# Reading a Minibinder Interface on a DUF4625 Domain-Containing Protein

The target is a DUF4625 domain-containing protein from Bacteroidales.

Target sequence: MRAYVFILMAITGTMLMSCHDTTEGYLKTDSARYVPDTMEIRLQLDETLDAYRMHNMAPWVSPKLQGVIGTSPIEFEVVEVEATEGGNAELFRHLVNVRGGGRMEFPLISDITPGRYRVSLRVFNEGYSHIVKDVFTFIVK

Starting minibinder, the initial template: DEFEELFEAFLDTLTPEEFEEIKNKFDVFYDALKNAYLKEVGENLSKEEYEEALDKFDEFYIKLYERFQESQ

Co-folded model of the target and the binder:
Amino acid sequence: MRAYVFILMAITGTMLMSCHDTTEGYLKTDSARYVPDTMEIRLQLDETLDAYRMHNMAPWVSPKLQGVIGTSPIEFEVVEVEATEGGNAELFRHLVNVRGGGRMEFPLISDITPGRYRVSLRVFNEGYSHIVKDVFTFIVK
Amino acid sequence: DEFEELFEAFLDTLTPEEFEEIKNKFDVFYDALKNAYLKEVGENLSKEEYEEALDKFDEFYIKLYERFQESQ
Repeated sequence: MRAYVFILMAITGTMLMSCHDTTEGYLKTDSARYVPDTMEIRLQLDETLDAYRMHNMAPWVSPKLQGVIGTSPIEFEVVEVEATEGGNAELFRHLVNVRGGGRMEFPLISDITPGRYRVSLRVFNEGYSHIVKDVFTFIVK
Repeated sequence: DEFEELFEAFLDTLTPEEFEEIKNKFDVFYDALKNAYLKEVGENLSKEEYEEALDKFDEFYIKLYERFQESQ
């Protein structure tokens, strides 16, 4: 009787590990895009246009990335930032953050310099990882 | 909802020339429209309410953006 219980537990444990190991997943990013795919960041905040973010101390916030299809959870990270001449791509890369759904945030106030900052993301889940190059541009002015 | 109705009514007040200008530059208005939407929803949103508002705005913006792309 006890030997049968151990055999049953071993079979159950093997089935659980097998189910975990045999879970098929997918990740498709060939249609990934932001709508819109650019956003302005104003170094001099406008009392009218920026009133909400000034009042709430809110960061600059992008839309979510569209067109990603795959098995959950799907995660996002910034992997590259390219900047026009005069820009500081390394500082931008350090300051920008990406959240669930690919929504990016940039601090309301920073030492970033004017320029166009093109962002590339890594989009990944448990079994797959894809780079979406130059998917969004922040225009700091 | 109420914001969508107000924005659609605003579009109806435009001349054909003004409508084309907005259509051609619609993507530059994303942040301004988002901020107007958030102000209409409320300024004392919980974290969850804020995220929901952002998601709803993105859905609205995408629908409107696509309508501009199809209105040729």

Everything below is computed: a structure prediction model, not a laboratory assay, supplies both the contacts and the verdict on each variant.

## Helix 3 beside K64 and R103

Binder with D55T/Y61L: predicted to be a comparable hit to the template. Both positions lie on binder helix 3. In the template, D55 forms salt bridges with target K64 and R103, while Y61 packs against V35 and P36. T55 keeps only a hydrogen bond to K64, and L61 has no steady target contact. Elsewhere, the binder's E51 adds a salt bridge with R103, F26 reaches P36, and D27 hydrogen-bonds to T38. A likely reading is that E51 makes up for some of the charge pairing lost at position 55. The template stays as it was.

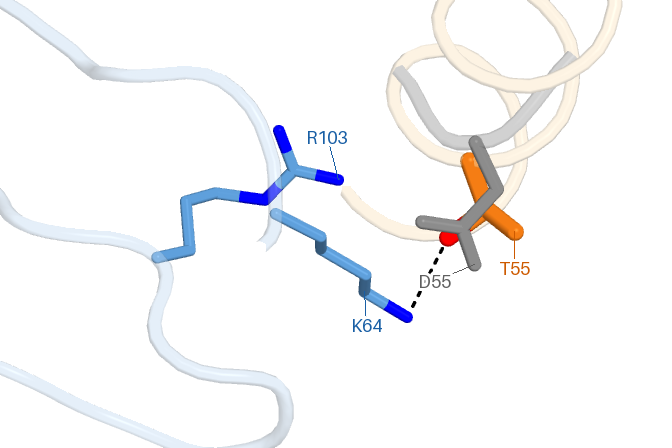
Close-up of D55T near target residues K64 and R103, with the old side chain in gray, the new one in orange and the target's residues in blue. These views use one predicted model apiece and draw its polar contacts as dashes; the text follows the consensus of the predictions, so the two can differ.

The N35P/L54D variant is a drop, predicted to bind the target far worse. N35, on helix 2, hydrogen-bonds through its side chain to the backbone of target L49; L54, on helix 3, packs against R103. With both substitutions in place the model no longer settles on a trustworthy placement, so there are no new contacts to interpret. Proline fits poorly inside a helix, which may be part of the trouble, but the two changes were made together and neither can be singled out. The template is unchanged.

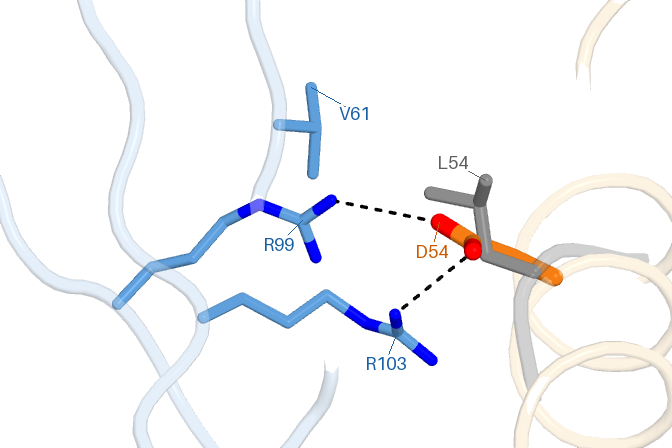
Close-up of L54D on binder helix 3, with target residues V61, R99 and R103.

Swap in E51D/D55V/D58E/I62F and the binder ends up, by prediction, far weaker. All four positions are on helix 3. In the template, E51 pairs with target R99, and D55 pairs with K64 and R103. D58 pairs with R103 too, hydrogen-bonds to the backbone of K64 and packs on P63, while I62 rests on V35 and Q66. The variant has no reliable predicted pose. D55V probably hurts, since valine can neither pair with K64 and R103 nor hydrogen-bond to them as threonine can, though its share of the loss is unknown. The template carries on without these changes.

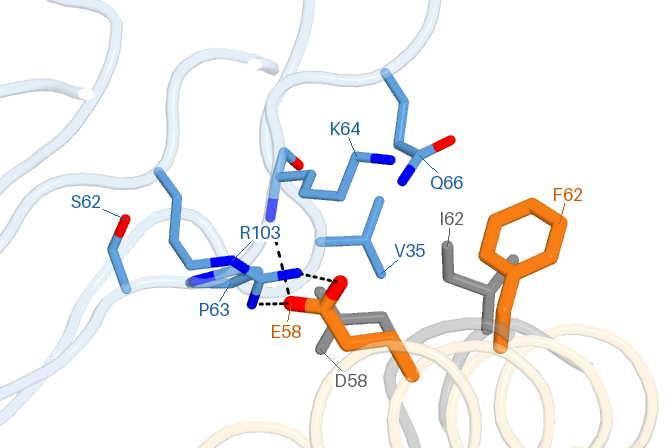
Close-up of D58E and I62F on binder helix 3, with target residues V35, S62, P63, K64, Q66 and R103.

## Helix 2 and the loop around Y52

Here's the takeaway for D27G/K39E: binding is predicted to improve. Both positions are on helix 2. D27 touches target P36 only lightly, and G27 does little more, brushing P36 and T38. K39 has just a slight contact with Y52, whereas E39 packs against that residue and its side chain hydrogen-bonds to the Y52 backbone. D31 also comes to rest on M39. There are costs: E43 lets go of H55, and Y61 loses V35. The new contacts at Y52 are a plausible source of the gain, but D27G came along with them. Both substitutions join the template.

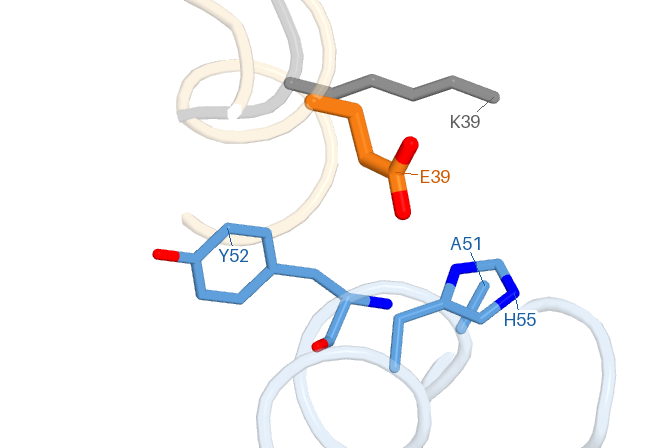
Close-up of K39E on binder helix 2, with target residues A51, Y52 and H55.

Binder with N35Q/I62L: predicted to be a comparable hit to the template. In the template, N35 hydrogen-bonds to the backbone of target L49 and packs on Y52. The longer Q35 gives up both and packs on R53 instead. On helix 3, L62 still rests on V35 but loses Q66. Y61 regains V35, while E39 loses its hydrogen bond to the Y52 backbone. Contacts are traded rather than simply added or removed, which may be why the result is even. Neither substitution is carried forward.

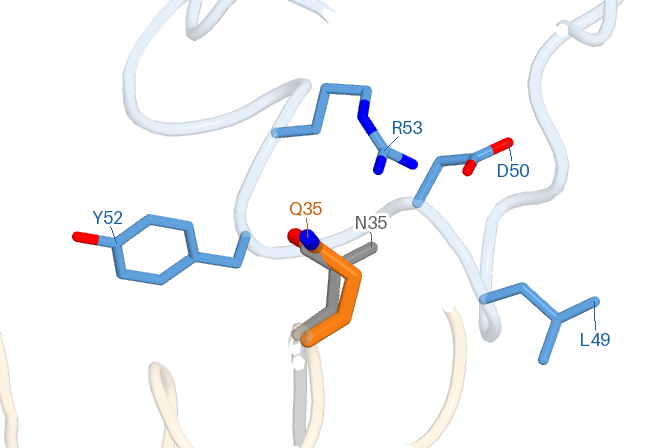
Close-up of N35Q on binder helix 2, with target residues L49, D50, Y52 and R53.

The N35Q/E43R/E51D/I62L variant is a keeper, predicted to bind the target better. It repeats the previous pair on the same template and adds two more substitutions, so the comparison is informative: N35Q/I62L alone came out even, and the gain appears only once E43R and E51D are present. R43, in the loop between helices 2 and 3, packs on target Y52 and H55, and its backbone hydrogen-bonds to N56; E43 had no steady contact there. D51 keeps the salt bridge with R99 but gives up the one with R103. The binder's K47 now sits near R99, a like-charge pairing, and D31 loses R42. The new loop contacts may outweigh these losses, though E43R and E51D are not separated from each other. All four substitutions enter the template.

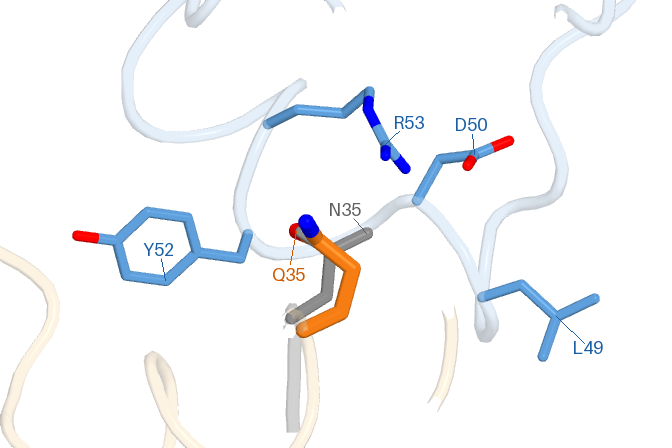
Close-up of N35Q, here combined with E43R, E51D and I62L, with target residues L49, D50, Y52 and R53.

Swap in F26L/G42A and the binder ends up far weaker, according to the model. F26, on helix 2, has no steady target contact, and neither does L26. G42, in the loop, grazes target Y52, and so does A42. The visible change is next door: R43 loses its packing on Y52 and H55 and its backbone hydrogen bond to N56. D31 does regain a salt bridge with R42. The lost loop contacts fit the direction of the result, but they do not clearly account for its size. The template keeps F26 and G42.

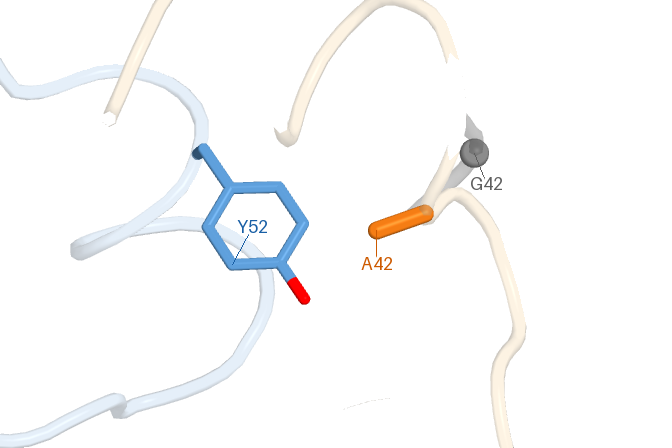
Close-up of G42A in the binder's loop, with target residue Y52.

## The core of helix 2

Here's the takeaway for D31E/Q35M/L38D/D55S: binding is predicted to deteriorate badly. In the template, D31 forms a salt bridge with target R53 and packs on M39, although it also sits near the like-charged D50. Q35 packs on R53, L38 on Y52, and D55 pairs with K64 and R103. The model finds no dependable arrangement for the variant. L38D is a reasonable suspect, because it puts a charge where a nonpolar side chain had packed against Y52, but three other changes came with it. None is kept.

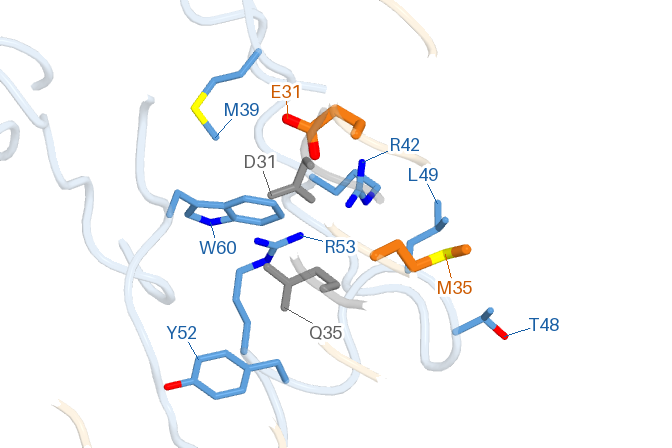
Close-up of D31E and Q35M on binder helix 2, with target residues M39, R42, T48, L49, Y52, R53 and W60.

Binder with D31E/K34L/L38I/L45I: predicted to be a far weaker hit than the template. D31E preserves the negative charge, and L38I and L45I swap one nonpolar side chain for another. K34L changes the chemistry more: K34's side chain hydrogen-bonds to the backbone of target V61, which leucine cannot do. That loss probably contributes, but with no confident placement and four changes at once, the cause stays open. The template remains in force.

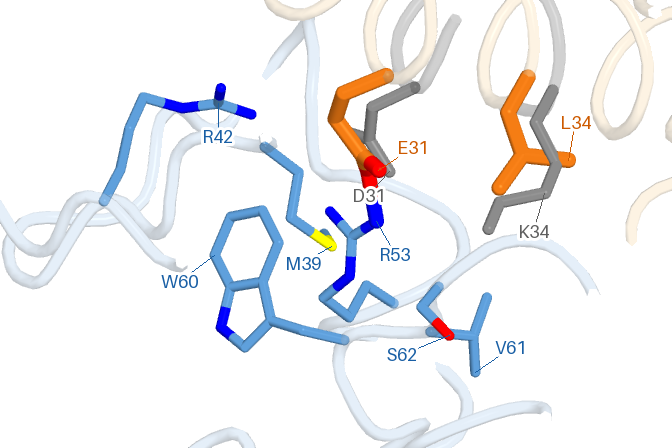
Close-up of D31E and K34L on binder helix 2, with target residues M39, R42, R53, W60, V61 and S62.

The D31V/K34I/L38V/E39G variant is a drop, predicted to bind the target far worse. Every substitution is on helix 2, and again the predicted pose cannot be trusted. What the template had is clear: D31 paired with target R53, K34 hydrogen-bonded to the V61 backbone, L38 packed on Y52, and E39 packed on Y52 while hydrogen-bonding to its backbone. The likeliest problem is that nonpolar or minimal side chains replace three polar ones that were engaged with the target. The data do not rank the four changes, and none goes forward.

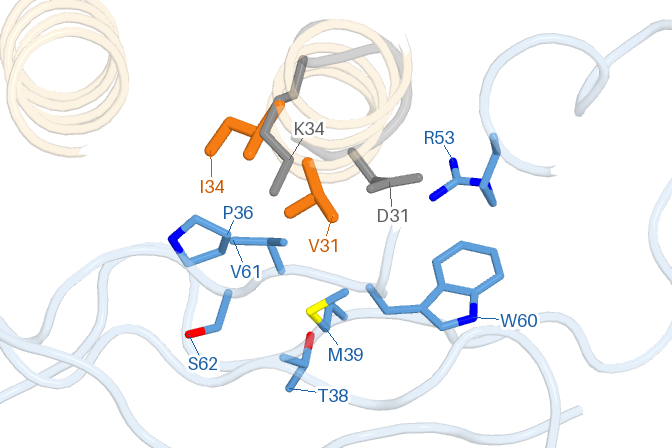
Close-up of D31V and K34I on binder helix 2, with target residues P36, T38, M39, R53, W60, V61 and S62.

## The P36 edge and the start of helix 2

Swap in F26L/N44G/Y61F and the binder ends up a stronger binder, by prediction. L26 now packs on target P36, where F26 had no steady contact. F61 stays on P36 but leaves V35. In the loop, G44 gives up N44's faint touch on H55, and R43 loses its backbone hydrogen bond to N56. V28, on helix 2, gains packing on E40. Nonpolar side chains at 26 and 61 suit a proline surface, which may help, though N44G cannot be excluded as a contributor. F26L also appeared in the much weaker F26L/G42A variant, so its company evidently matters. All three substitutions join the template.

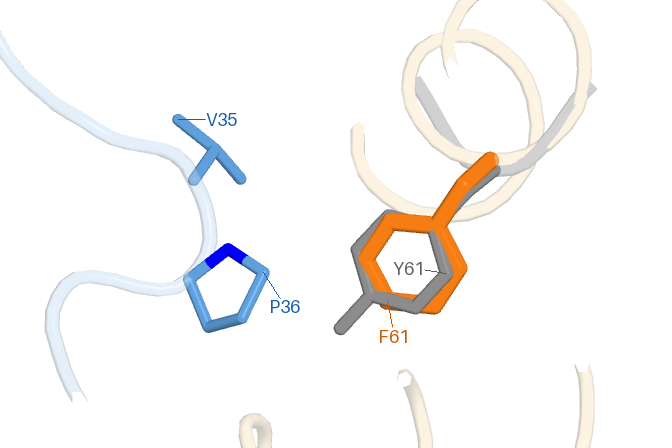
Close-up of Y61F on binder helix 3, with target residues V35 and P36.

Here's the takeaway for D31L/K34I/L45I: binding is predicted to deteriorate sharply. This time the new contacts can be read. L31 packs on target M39 and W60 but no longer pairs with R53. I34 only skims R53 and V61, without K34's hydrogen bond to the V61 backbone. I45 loses a light touch on Y52. Some contacts appear elsewhere, including L54 on V61 and Y65 on R33, while V28 leaves E40 and E39 loses its hydrogen bond to the Y52 backbone. The extra nonpolar contact seems not to repay the lost polar pairing. The template does not change.

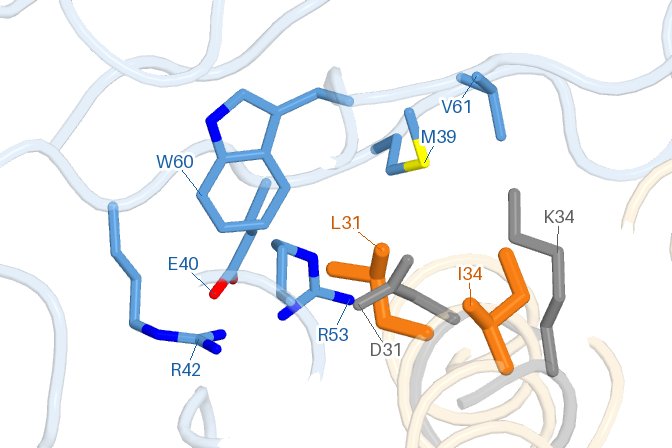
Close-up of D31L and K34I on binder helix 2, with target residues M39, E40, R42, R53, W60 and V61.

## Outside the contact surface, and the binder's own packing

Binder with D1S/E20K/R67K/Q69I: predicted to be a stronger hit than the template. None of these positions has a steady target contact, before or after, and no other contact changes. The interface therefore does not explain the improvement. An indirect effect, such as the shift in the binder's overall charge, is possible but untested. All four substitutions are carried forward.

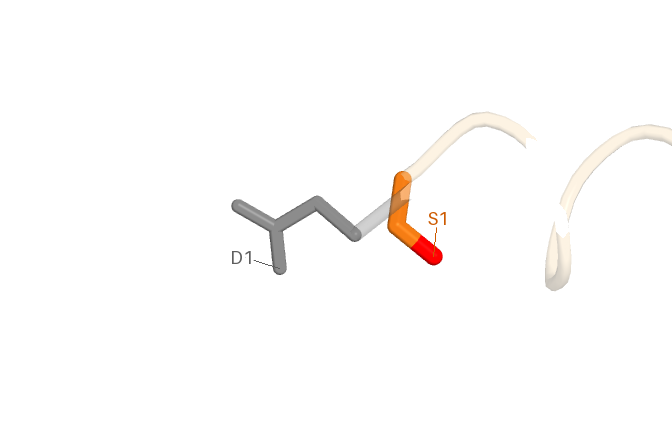
Close-up of D1S at the start of the binder, where no target residue is close enough to be drawn.

The L6A/G42A/F60V variant brings no gain and no loss in predicted binding. L6 on helix 1 and F60 on helix 3 do not steadily touch the target, and neither do their smaller replacements. A42 packs on target Y52, Q35 now packs there too and hydrogen-bonds to its backbone, and D31 regains R42. In exchange, R43 leaves Y52 and H55, and E39 loses its hydrogen bond to the Y52 backbone. The even result may reflect one set of Y52 contacts standing in for another. It also shows that G42A need not be damaging in every setting. The template stays put.

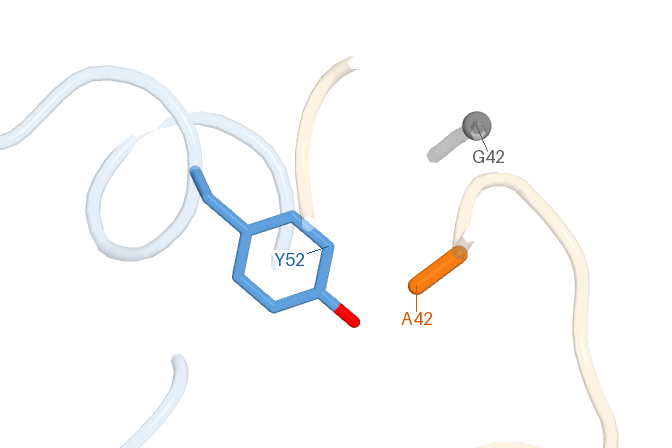
Close-up of G42A, here combined with L6A and F60V, with target residue Y52.

Swap in L45A/L64F and the binder ends up much weaker, the model suggests. L45, in the loop, only grazes target Y52, and A45 loses even that. L64, on helix 3, has no steady target contact in either form. R43 also stops packing on Y52. These are small losses beside a large predicted decline, so the contacts fall short of an explanation. The changes in side-chain size might disturb the binder's own packing, but nothing here tests that. Neither substitution is retained.

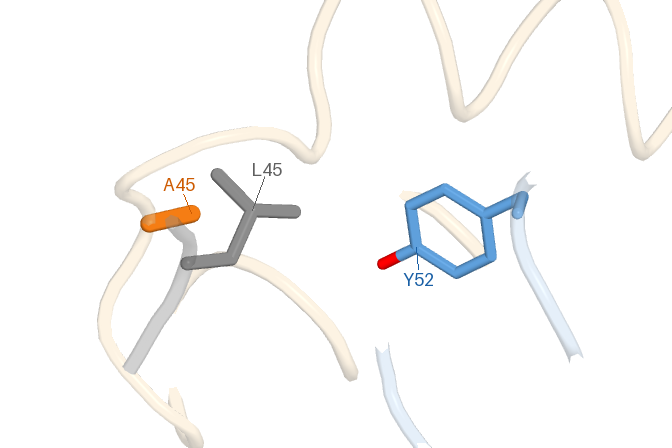
Close-up of L45A in the binder's loop, with target residue Y52.

## Charged positions across both helices

Here's the takeaway for L26M/D31F/R43L/D51G: binding is predicted to deteriorate severely. In the template, L26 packs on target P36, D31 pairs with R53, R43 packs on Y52 and H55, and D51 pairs with R99. The variant yields no pose worth interpreting. D31F and D51G each remove a negative charge facing a target arginine, which probably weakens the interface, but the separate contributions are unknown. None of the four is adopted.

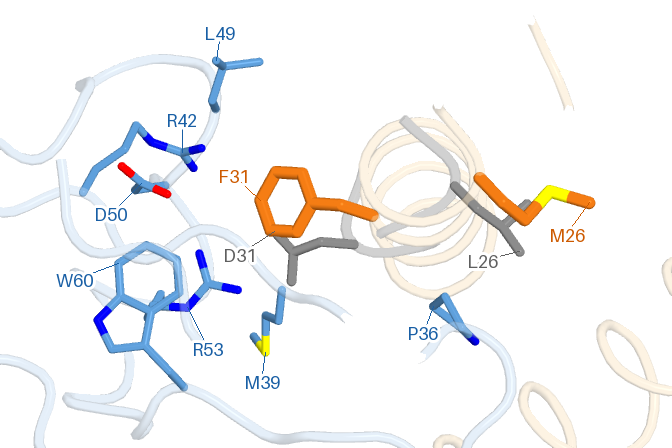
Close-up of L26M and D31F on binder helix 2, with target residues P36, M39, R42, L49, D50, R53 and W60.

## The finished design

The overall best is the template that took in D1S/E20K/R67K/Q69I, on top of the substitutions accepted before it. It is predicted to be far better than the starting design, and its modelled interface is confident.

Final sequence: SEFEELFEAFLDTLTPEEFKEIKNKLGVFYDALKQAYLEEVGRGLSKEEYDEALDKFDEFFLKLYEKFIESQ

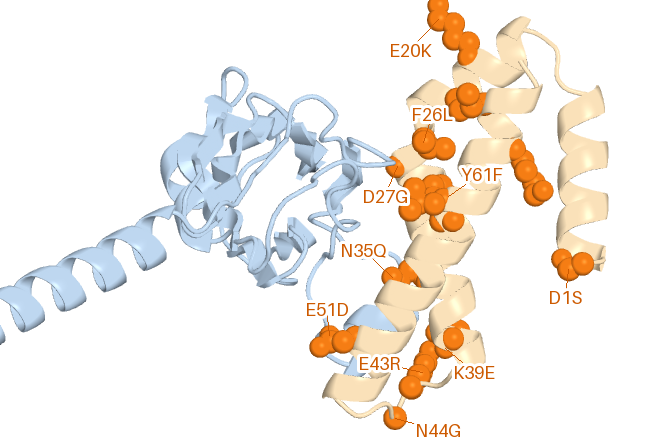
The whole final complex, with the target in pale blue, the binder in pale orange and the side chains that differ from the start shown as orange spheres.

## What this target wants from a binder

The predictions favor a two-helix interface with acids facing the target's basic residues. On helix 3, D51 meets R99, while D55 and D58 meet R103 and K64. Position 55 has some leeway, since threonine held even alongside Y61L, but the combinations with valine or serine there fell far behind. On helix 2, D31 faces R53. Every combination that changed it did much worse, including those with glutamate, though it was never changed alone.

Nearby, the predictions favor a side chain at 34 that can hydrogen-bond to the V61 backbone, as lysine does, and a leucine at 38 against Y52. Glutamate at 39 and arginine at 43 add contacts around Y52 and H55, and both arrived in improved combinations. Position 35 accepts asparagine or glutamine; proline and methionine appeared only in much weaker company.

Along the V35 and P36 edge, nonpolar or aromatic side chains suit positions 26, 61, 62 and 65, and L54 packs beside R103. Y30, Y50 and Y65 also make contact, but they were never varied, so their importance is untested.

What to avoid, on this evidence, is trading the engaged polar side chains of helix 2 for greasy ones, putting a charge at 38, or placing proline within the helix. L45 and L64 deserve caution as well: they touch the target little or not at all, yet changing them together came with a large predicted loss. Finally, the gain from substitutions far from the target is a reminder that contacts alone do not account for every prediction.